Biochemist: Which surface does this 71-residue minibinder cover on its target, a bacterial DUF2158 domain-containing protein?

Target: MKHADFQIGTEFFTAAGRWRCTDVGTRVIVAISLEPRETVCQWTDAKGERVQETFISDDPLDLIGLPYSVAELVFDEYDLAGCSTG

Starting binder: GKYRVELELFKSGSSKFIARDEEGRIVDPYEDPEIDRAVREHLAEVSADLLAIVAESKNGEIPVIFEIEVN

Structure prediction before any mutation:
Amino acid sequence: MKHADFQIGTEFFTAAGRWRCTDVGTRVIVAISLEPRETVCQWTDAKGERVQETFISDDPLDLIGLPYSVAELVFDEYDLAGCSTG
Amino acid sequence: GKYRVELELFKSGSSKFIARDEEGRIVDPYEDPEIDRAVREHLAEVSADLLAIVAESKNGEIPVIFEIEVN
Repeated sequence: MKHADFQIGTEFFTAAGRWRCTDVGTRVIVAISLEPRETVCQWTDAKGERVQETFISDDPLDLIGLPYSVAELVFDEYDLAGCSTG
Repeated sequence: GKYRVELELFKSGSSKFIARDEEGRIVDPYEDPEIDRAVREHLAEVSADLLAIVAESKNGEIPVIFEIEVN
């Protein structure tokens, strides 16, 4: 696919599965994975200690933004060649 | 300011990310070297743990979410 093929809401595929476009930049697009996958979250707790948690998104509400509960990932012009409609 | 970073980490140790400010606006790290530096400093502190997780991952990559603060 090419950058011009994308708009917010465009669904597409890569080797990693199915995605949905969430934003369109000048030369990039941003998307979330529609596959259940692990995400690592990191923060500092009330004790001042660094905490890390891994979660798997299987709740449809995690795919409703903003903010999304899953990571929004960037696709540059080189990544778009690996994108397909199906 | 405070930024939410959403990053993809690869087995090679390379990464790609977006950062959103508190108003939800995407900041291009290429255009803001202080954000890029803060992200790299965060990754340097946690890279051993994250790279171990990536090595066990199915696809050789893992999404990581964290916050940074830039003065």

Structural biologist: It pairs with the target strand around V40 and Q42 and covers the neighbouring A71 to V74 stretch. All structures and binding effects here are computed predictions, not experimental findings.

Biochemist: The first round is I26K/E61L/I65N/F66N. Binder I26 touches target D23, and I65 rests on target T39, C41 and A71; binder E61 and F66 make only glancing contact. Which direction does affinity move?

Structural biologist: Sharply downward, in the prediction, with no reliable bound arrangement. Losing hydrophobic packing may be responsible, though no substitution is isolated.

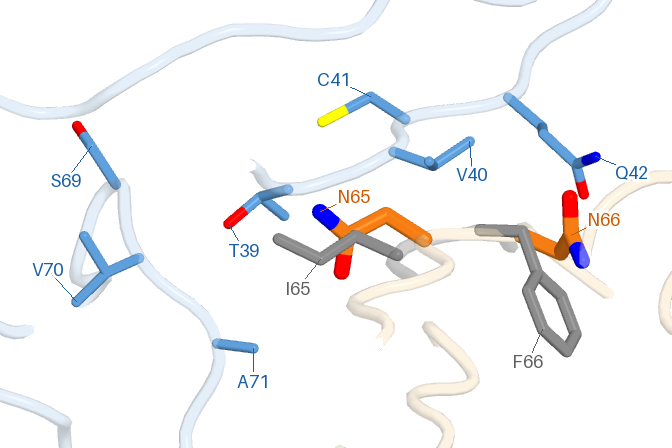
I65N/F66N overlaid on the earlier pose near target T39, C41 and A71, with old side chains gray, new ones orange and target residues blue. Dashes in these pictures mark polar contacts in a single prediction; the text counts only contacts that most of the models share.

Biochemist: Binder E8 touches target L73, while K16 meets target V74 and D79. Is E8R/K16I likely to strengthen binding?

Structural biologist: No, it is predicted to weaken it greatly. No dependable complex emerges; the charge reversal is one possible cause.

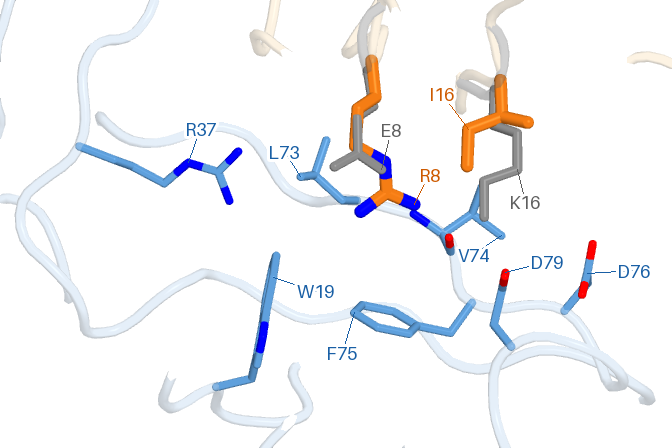
E8R/K16I overlaid on the earlier pose near target L73, V74 and D79.

Biochemist: Binder E6 hydrogen-bonds to the backbone of target E72, close to its negative charge, and E45 pairs with target R50. Would E6R/E45Q lose grip?

Structural biologist: Yes, its predicted grip loosens severely, leaving no trustworthy pose. Perhaps arginine fits poorly, or the lost salt bridge matters.

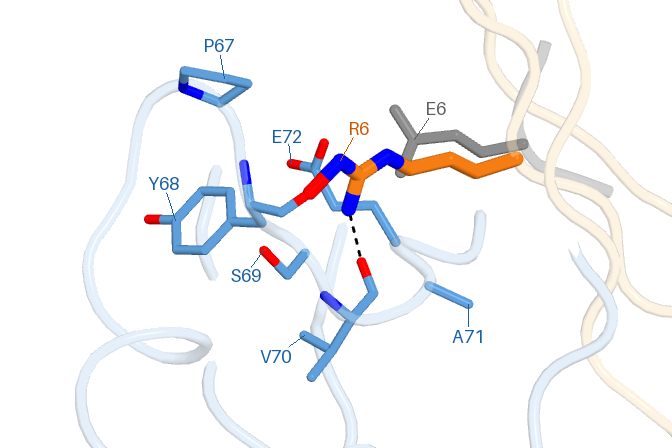
E6R beside target A71 and E72.

Biochemist: Binder K16 forms a salt bridge with target D79, and R20 with target D23 and E72. Does K16M/R20Y favour or disfavour binding?

Structural biologist: It strongly disfavours modelled binding. Placement becomes uncertain, plausibly because tyrosine cannot balance the acids that arginine bridges.

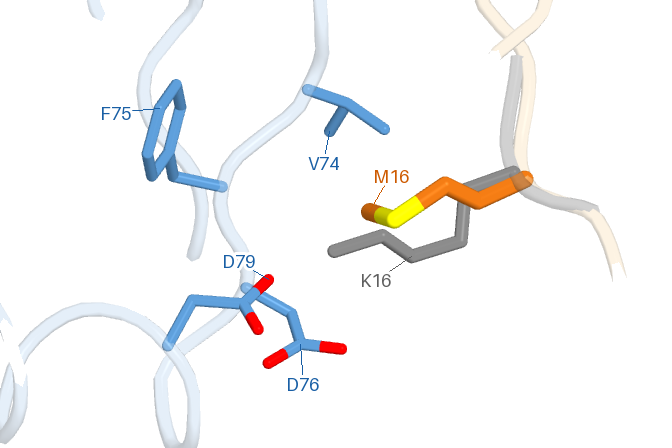
K16M overlaid on the earlier pose near target V74 and D79.

Biochemist: Binder D28 has no steady contact, and E61 grazes target A16 and R37. Would ordering D28E/E61S give me a better binder?

Structural biologist: Yes, a better one by prediction, and it becomes the current lead. E28 nestles against target G25, T26 and V28, hydrogen-bonding to T26 and the backbone of T26 and R27. S61 hydrogen-bonds to target R37. Glutamate's extra reach probably helps, but either substitution could contribute.

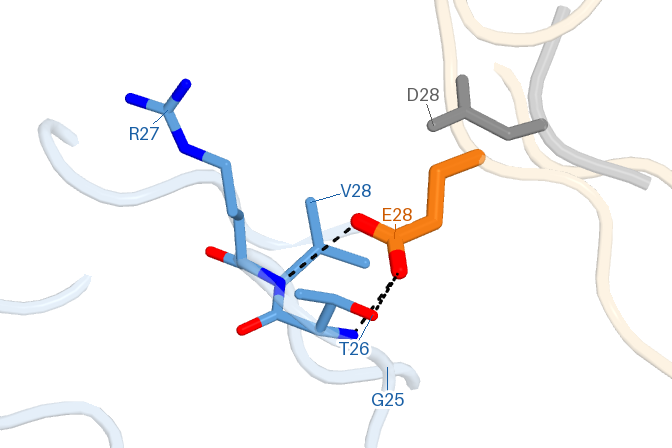
D28E beside target G25, T26, R27 and V28.

Biochemist: Binder K16 still pairs with target D79, and I65 lies against target T39, C41 and A71. Where does affinity go with K16A/I65T?

Structural biologist: Predicted affinity falls steeply, with no credible pose. Threonine may be too small and polar for that patch.

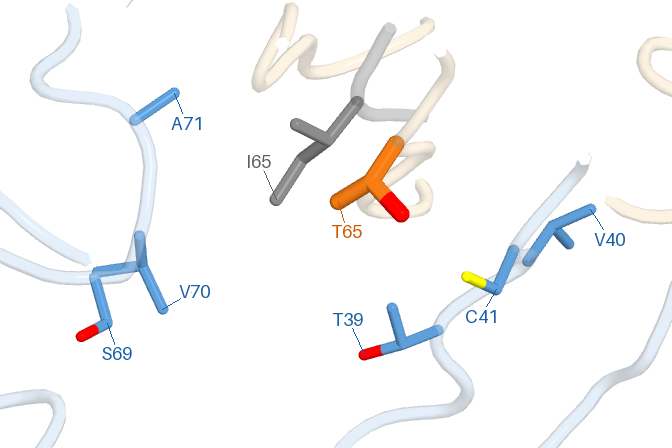
I65T beside target T39, C41 and A71.

Biochemist: Binder E8 now pairs with target R37 besides touching L73, and E28 holds the target's T26 loop. Is E8Q/E28D likely to strengthen binding?

Structural biologist: No, expect much weaker binding, without a settled pose. Neutralising one acid and shortening the other could undo both attachments.

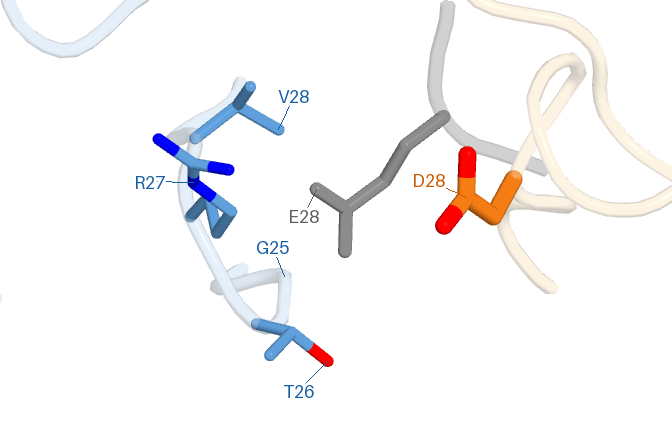
E28D overlaid on the earlier pose near target T26 and R27.

Biochemist: Take E6K/K16L/I53V/P63W. The first three old residues meet target E72, D79 and V40 respectively, and P63 meets target R37, T39 and L73. Would this variant lose grip?

Structural biologist: Yes, its computed grip is far looser. The binder shifts: K6 pairs with target D62, L16 touches target A71, V53 only skims target V40, and W63 reaches target S57 and V70. Bulky tryptophan or the reversed charge may displace it, so new contacts need not mean progress.

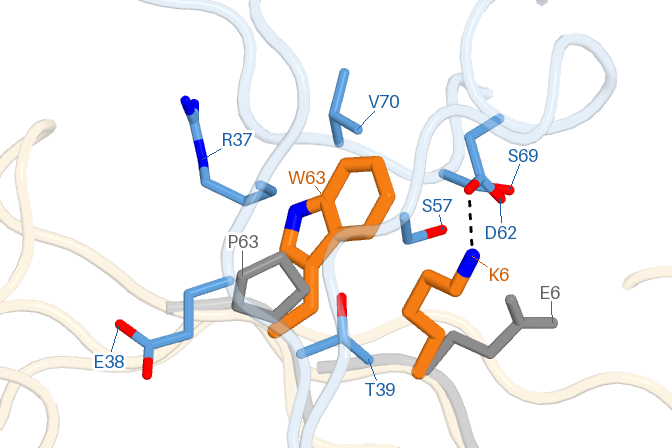
P63W/E6K near target R37, T39 and D62, with the old binder overlaid on the new pose.

Biochemist: Binder E8 contacts target R37 and L73, while binder G24 has no steady partner. Does E8Q/G24A favour binding?

Structural biologist: It heavily disfavours predicted binding, and no convincing complex forms. A second failure with E8Q suggests that acid matters, although alanine might also strain the backbone.

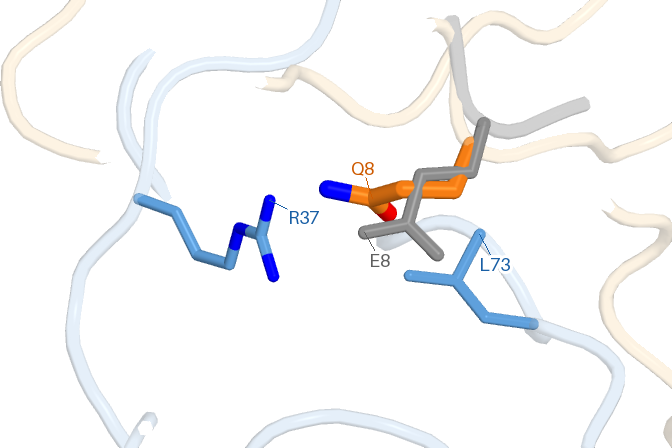
E8Q overlaid on the earlier pose near target R37 and L73.

Biochemist: Binder E8 and S61 engage target R37, R20 bridges target D23 and E72, and binder P29 lacks steady contact. Would ordering E8D/R20L/P29G/S61N improve on the current lead?

Structural biologist: No, expect a far worse binder with no reliable placement. Disrupted salt bridges and a floppier loop are both plausible causes.

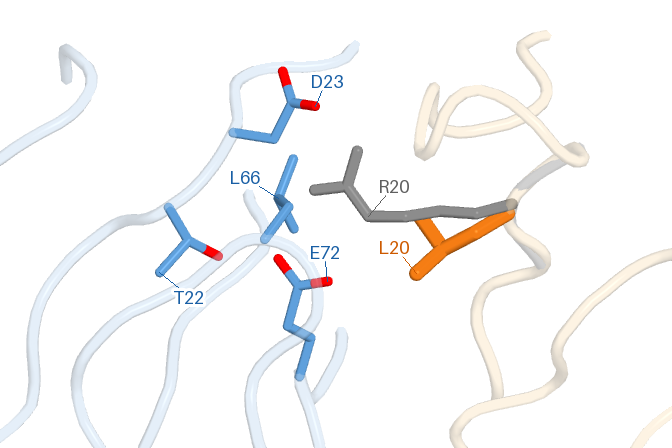
R20L overlaid on the earlier pose near target D23 and E72.

Biochemist: Binder E6 sits against target A71 and E72; binder E41 makes no lasting contact. Which way does affinity move with E6H/E41A?

Structural biologist: Upward, as modelled, making this the current lead. H6 keeps the hydrogen bond to target E72's backbone, and A41 remains unengaged. Histidine plausibly relieves charge repulsion without the long, positive side chain of arginine or lysine, though E41A might contribute.

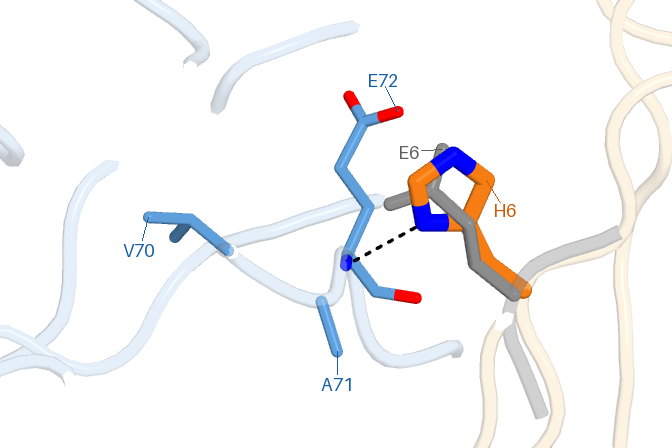
E6H beside target V70, A71 and E72.

Biochemist: Binder I26 touches target D23, V46 brushes target Q42 and R50, N59 touches target R37, and binder S47 has no steady partner. Would I26L/V46T/S47L/N59H lose grip?

Structural biologist: No, its predicted grip tightens, and it becomes the current lead. L26 additionally reaches target V30, T46 hydrogen-bonds to target Q42, H59 stays against target R37, and L47 gains no partner. Better packing and the new hydroxyl may share the credit.

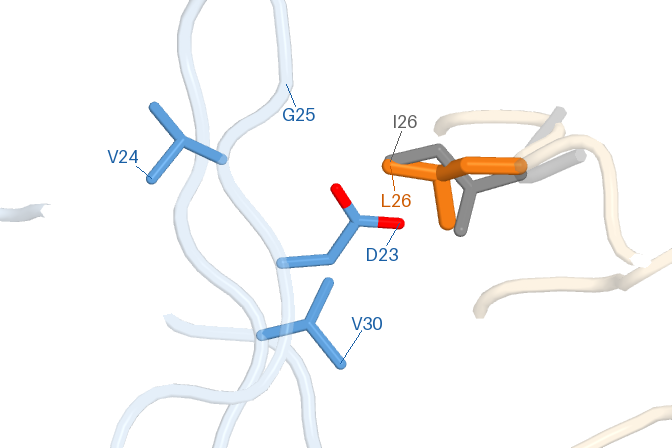
I26L beside target D23 and V30.

Biochemist: Binder K16 engages target V74 and D79, and E28 holds the target's T26 loop. Does K16E/E28M favour or disfavour binding?

Structural biologist: It does neither appreciably in the prediction, so the current lead stays. E16 faces like charges at target D76 and D79, while M28 keeps only contact with target V28. These contacts don't explain the tolerance, but it suggests neither old residue is essential here.

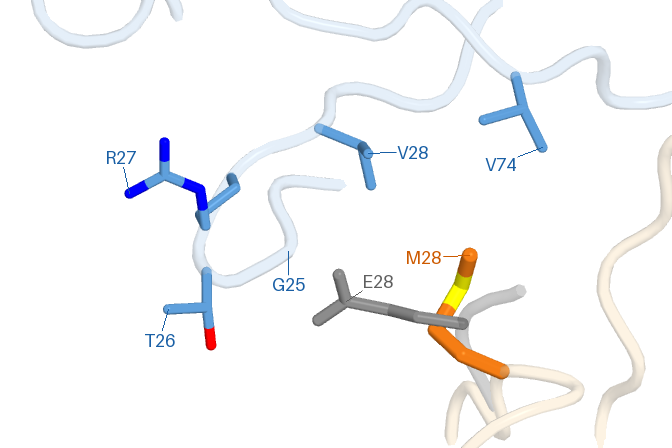
E28M beside target T26, V28 and V74.

Biochemist: Binder L26 rests on target D23 and V30, and V64 on target V40 and Q42. Would ordering L26K/V64E get me a better binder?

Structural biologist: No, a far worse one by prediction, lacking a dependable pose. Burying charges against those valines is probably costly.

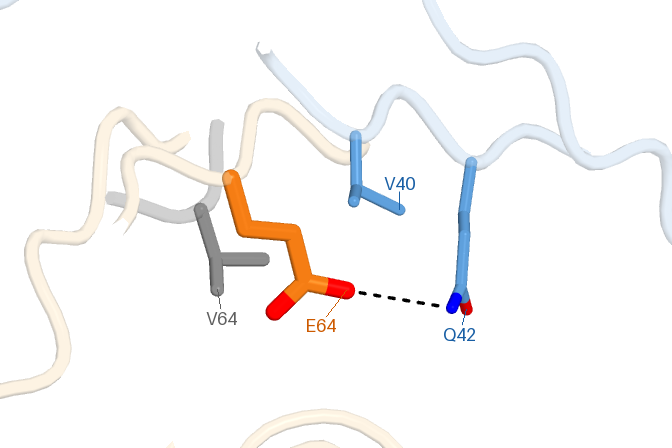
V64E beside target V40 and Q42.

Biochemist: Binder F17 grazes target V74, and V64 contacts target V40 and Q42. Where does F17Y/V64L move affinity?

Structural biologist: Essentially nowhere, as computed, and the current lead stands. Y17 and L64 keep the same partners, probably because both substitutions are conservative.

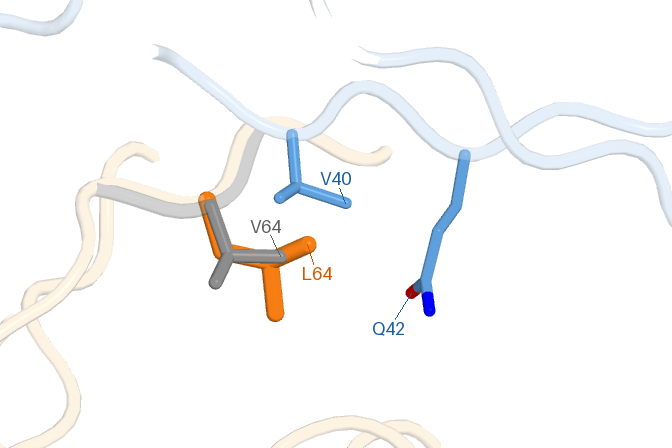
V64L beside target V40 and Q42.

Biochemist: Binder L26 touches target D23 and V30; binder T46, D49 and H59 meet target Q42, Q52 and R37 respectively. Is L26Y/T46V/D49E/H59N likely to strengthen binding?

Structural biologist: No, predicted binding weakens greatly. E49 gains a salt bridge to target R50, but V46 loses the hydrogen bond and N59 disengages. Y26 leans onto target G25 and V28, perhaps crowding binder E28, which loses loop contacts.

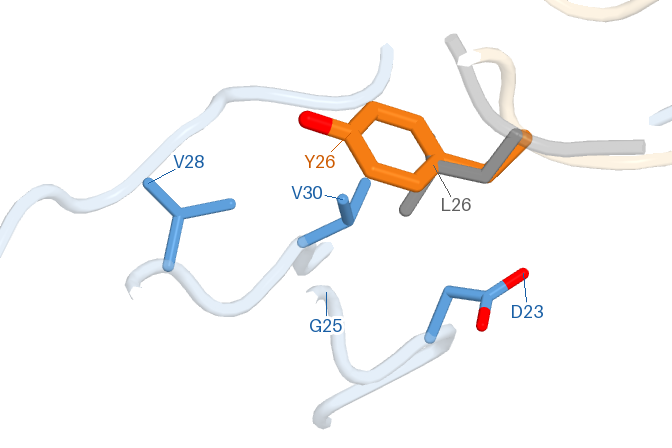
L26Y beside target D23, G25, V28 and V30.

Biochemist: Binder E28 holds the target's T26 loop, and I65 covers target T39, C41 and A71. Would E28D/I65R lose grip?

Structural biologist: Yes, its modelled grip loosens drastically. D28 disengages, and R65 keeps the strand pairing but reaches target D62. The binder shifts, losing contacts with target E72 and L73, possibly to accommodate arginine.

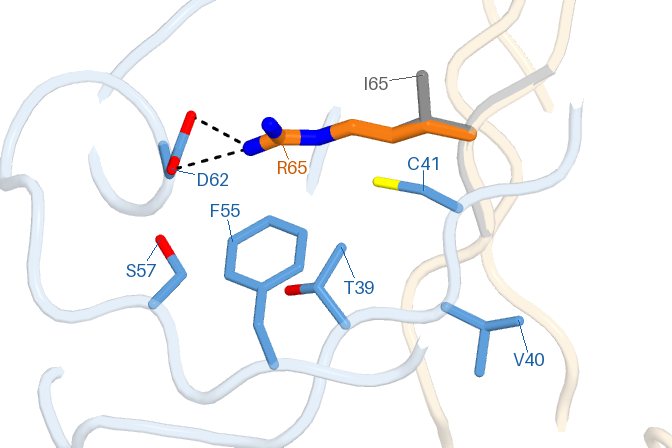
I65R near target T39, C41 and D62, with the old binder overlaid on the new pose.

Biochemist: Which design comes out best overall?

Structural biologist: The lead from round twelve, carrying E6H/I26L/D28E/E41A/V46T/S47L/N59H/E61S. It is predicted to bind far better than the start, with a confidently modelled interface.

Final binder: GKYRVHLELFKSGSSKFIARDEEGRLVEPYEDPEIDRAVRAHLAETLADLLAIVAESKHGSIPVIFEIEVN

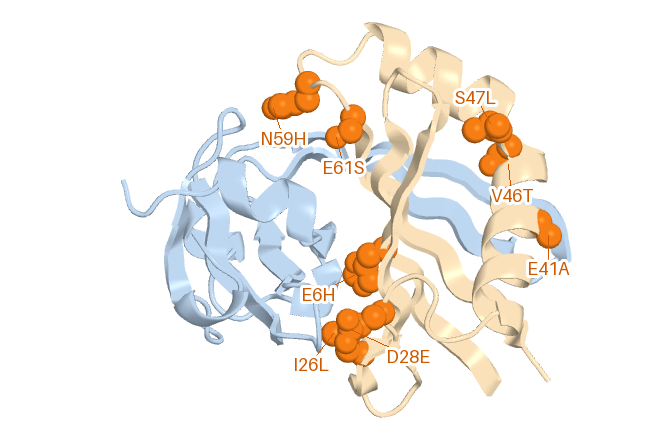
The final complex, with the target pale blue, the binder pale orange and substituted side chains as orange spheres.

Biochemist: What does this target want from a binder?

Structural biologist: The predictions favour backbone pairing of binder P63 and I65 with the target's V40 to Q42 strand, with hydrophobic side chains at binder positions 50, 53, 62 and 64 around target V40. They favour isoleucine at binder 65, valine or leucine at 64, and an aliphatic residue at 26.

Around that core, they favour binder R20 between target D23 and E72, H6 beside target E72, E8 near target L73, and hydroxyls at binder 46 and 61 for target Q42 and R37. Glutamate at binder 28 reaches the target's T26 loop where aspartate falls short, although K16E/E28M is tolerated.

They argue against polar or charged replacements at binder 64 and 65, lysine or tyrosine at 26, arginine or lysine at 6, tryptophan at 63, and replacing E8 or R20. Every round combines substitutions, so each single-position preference remains an inference.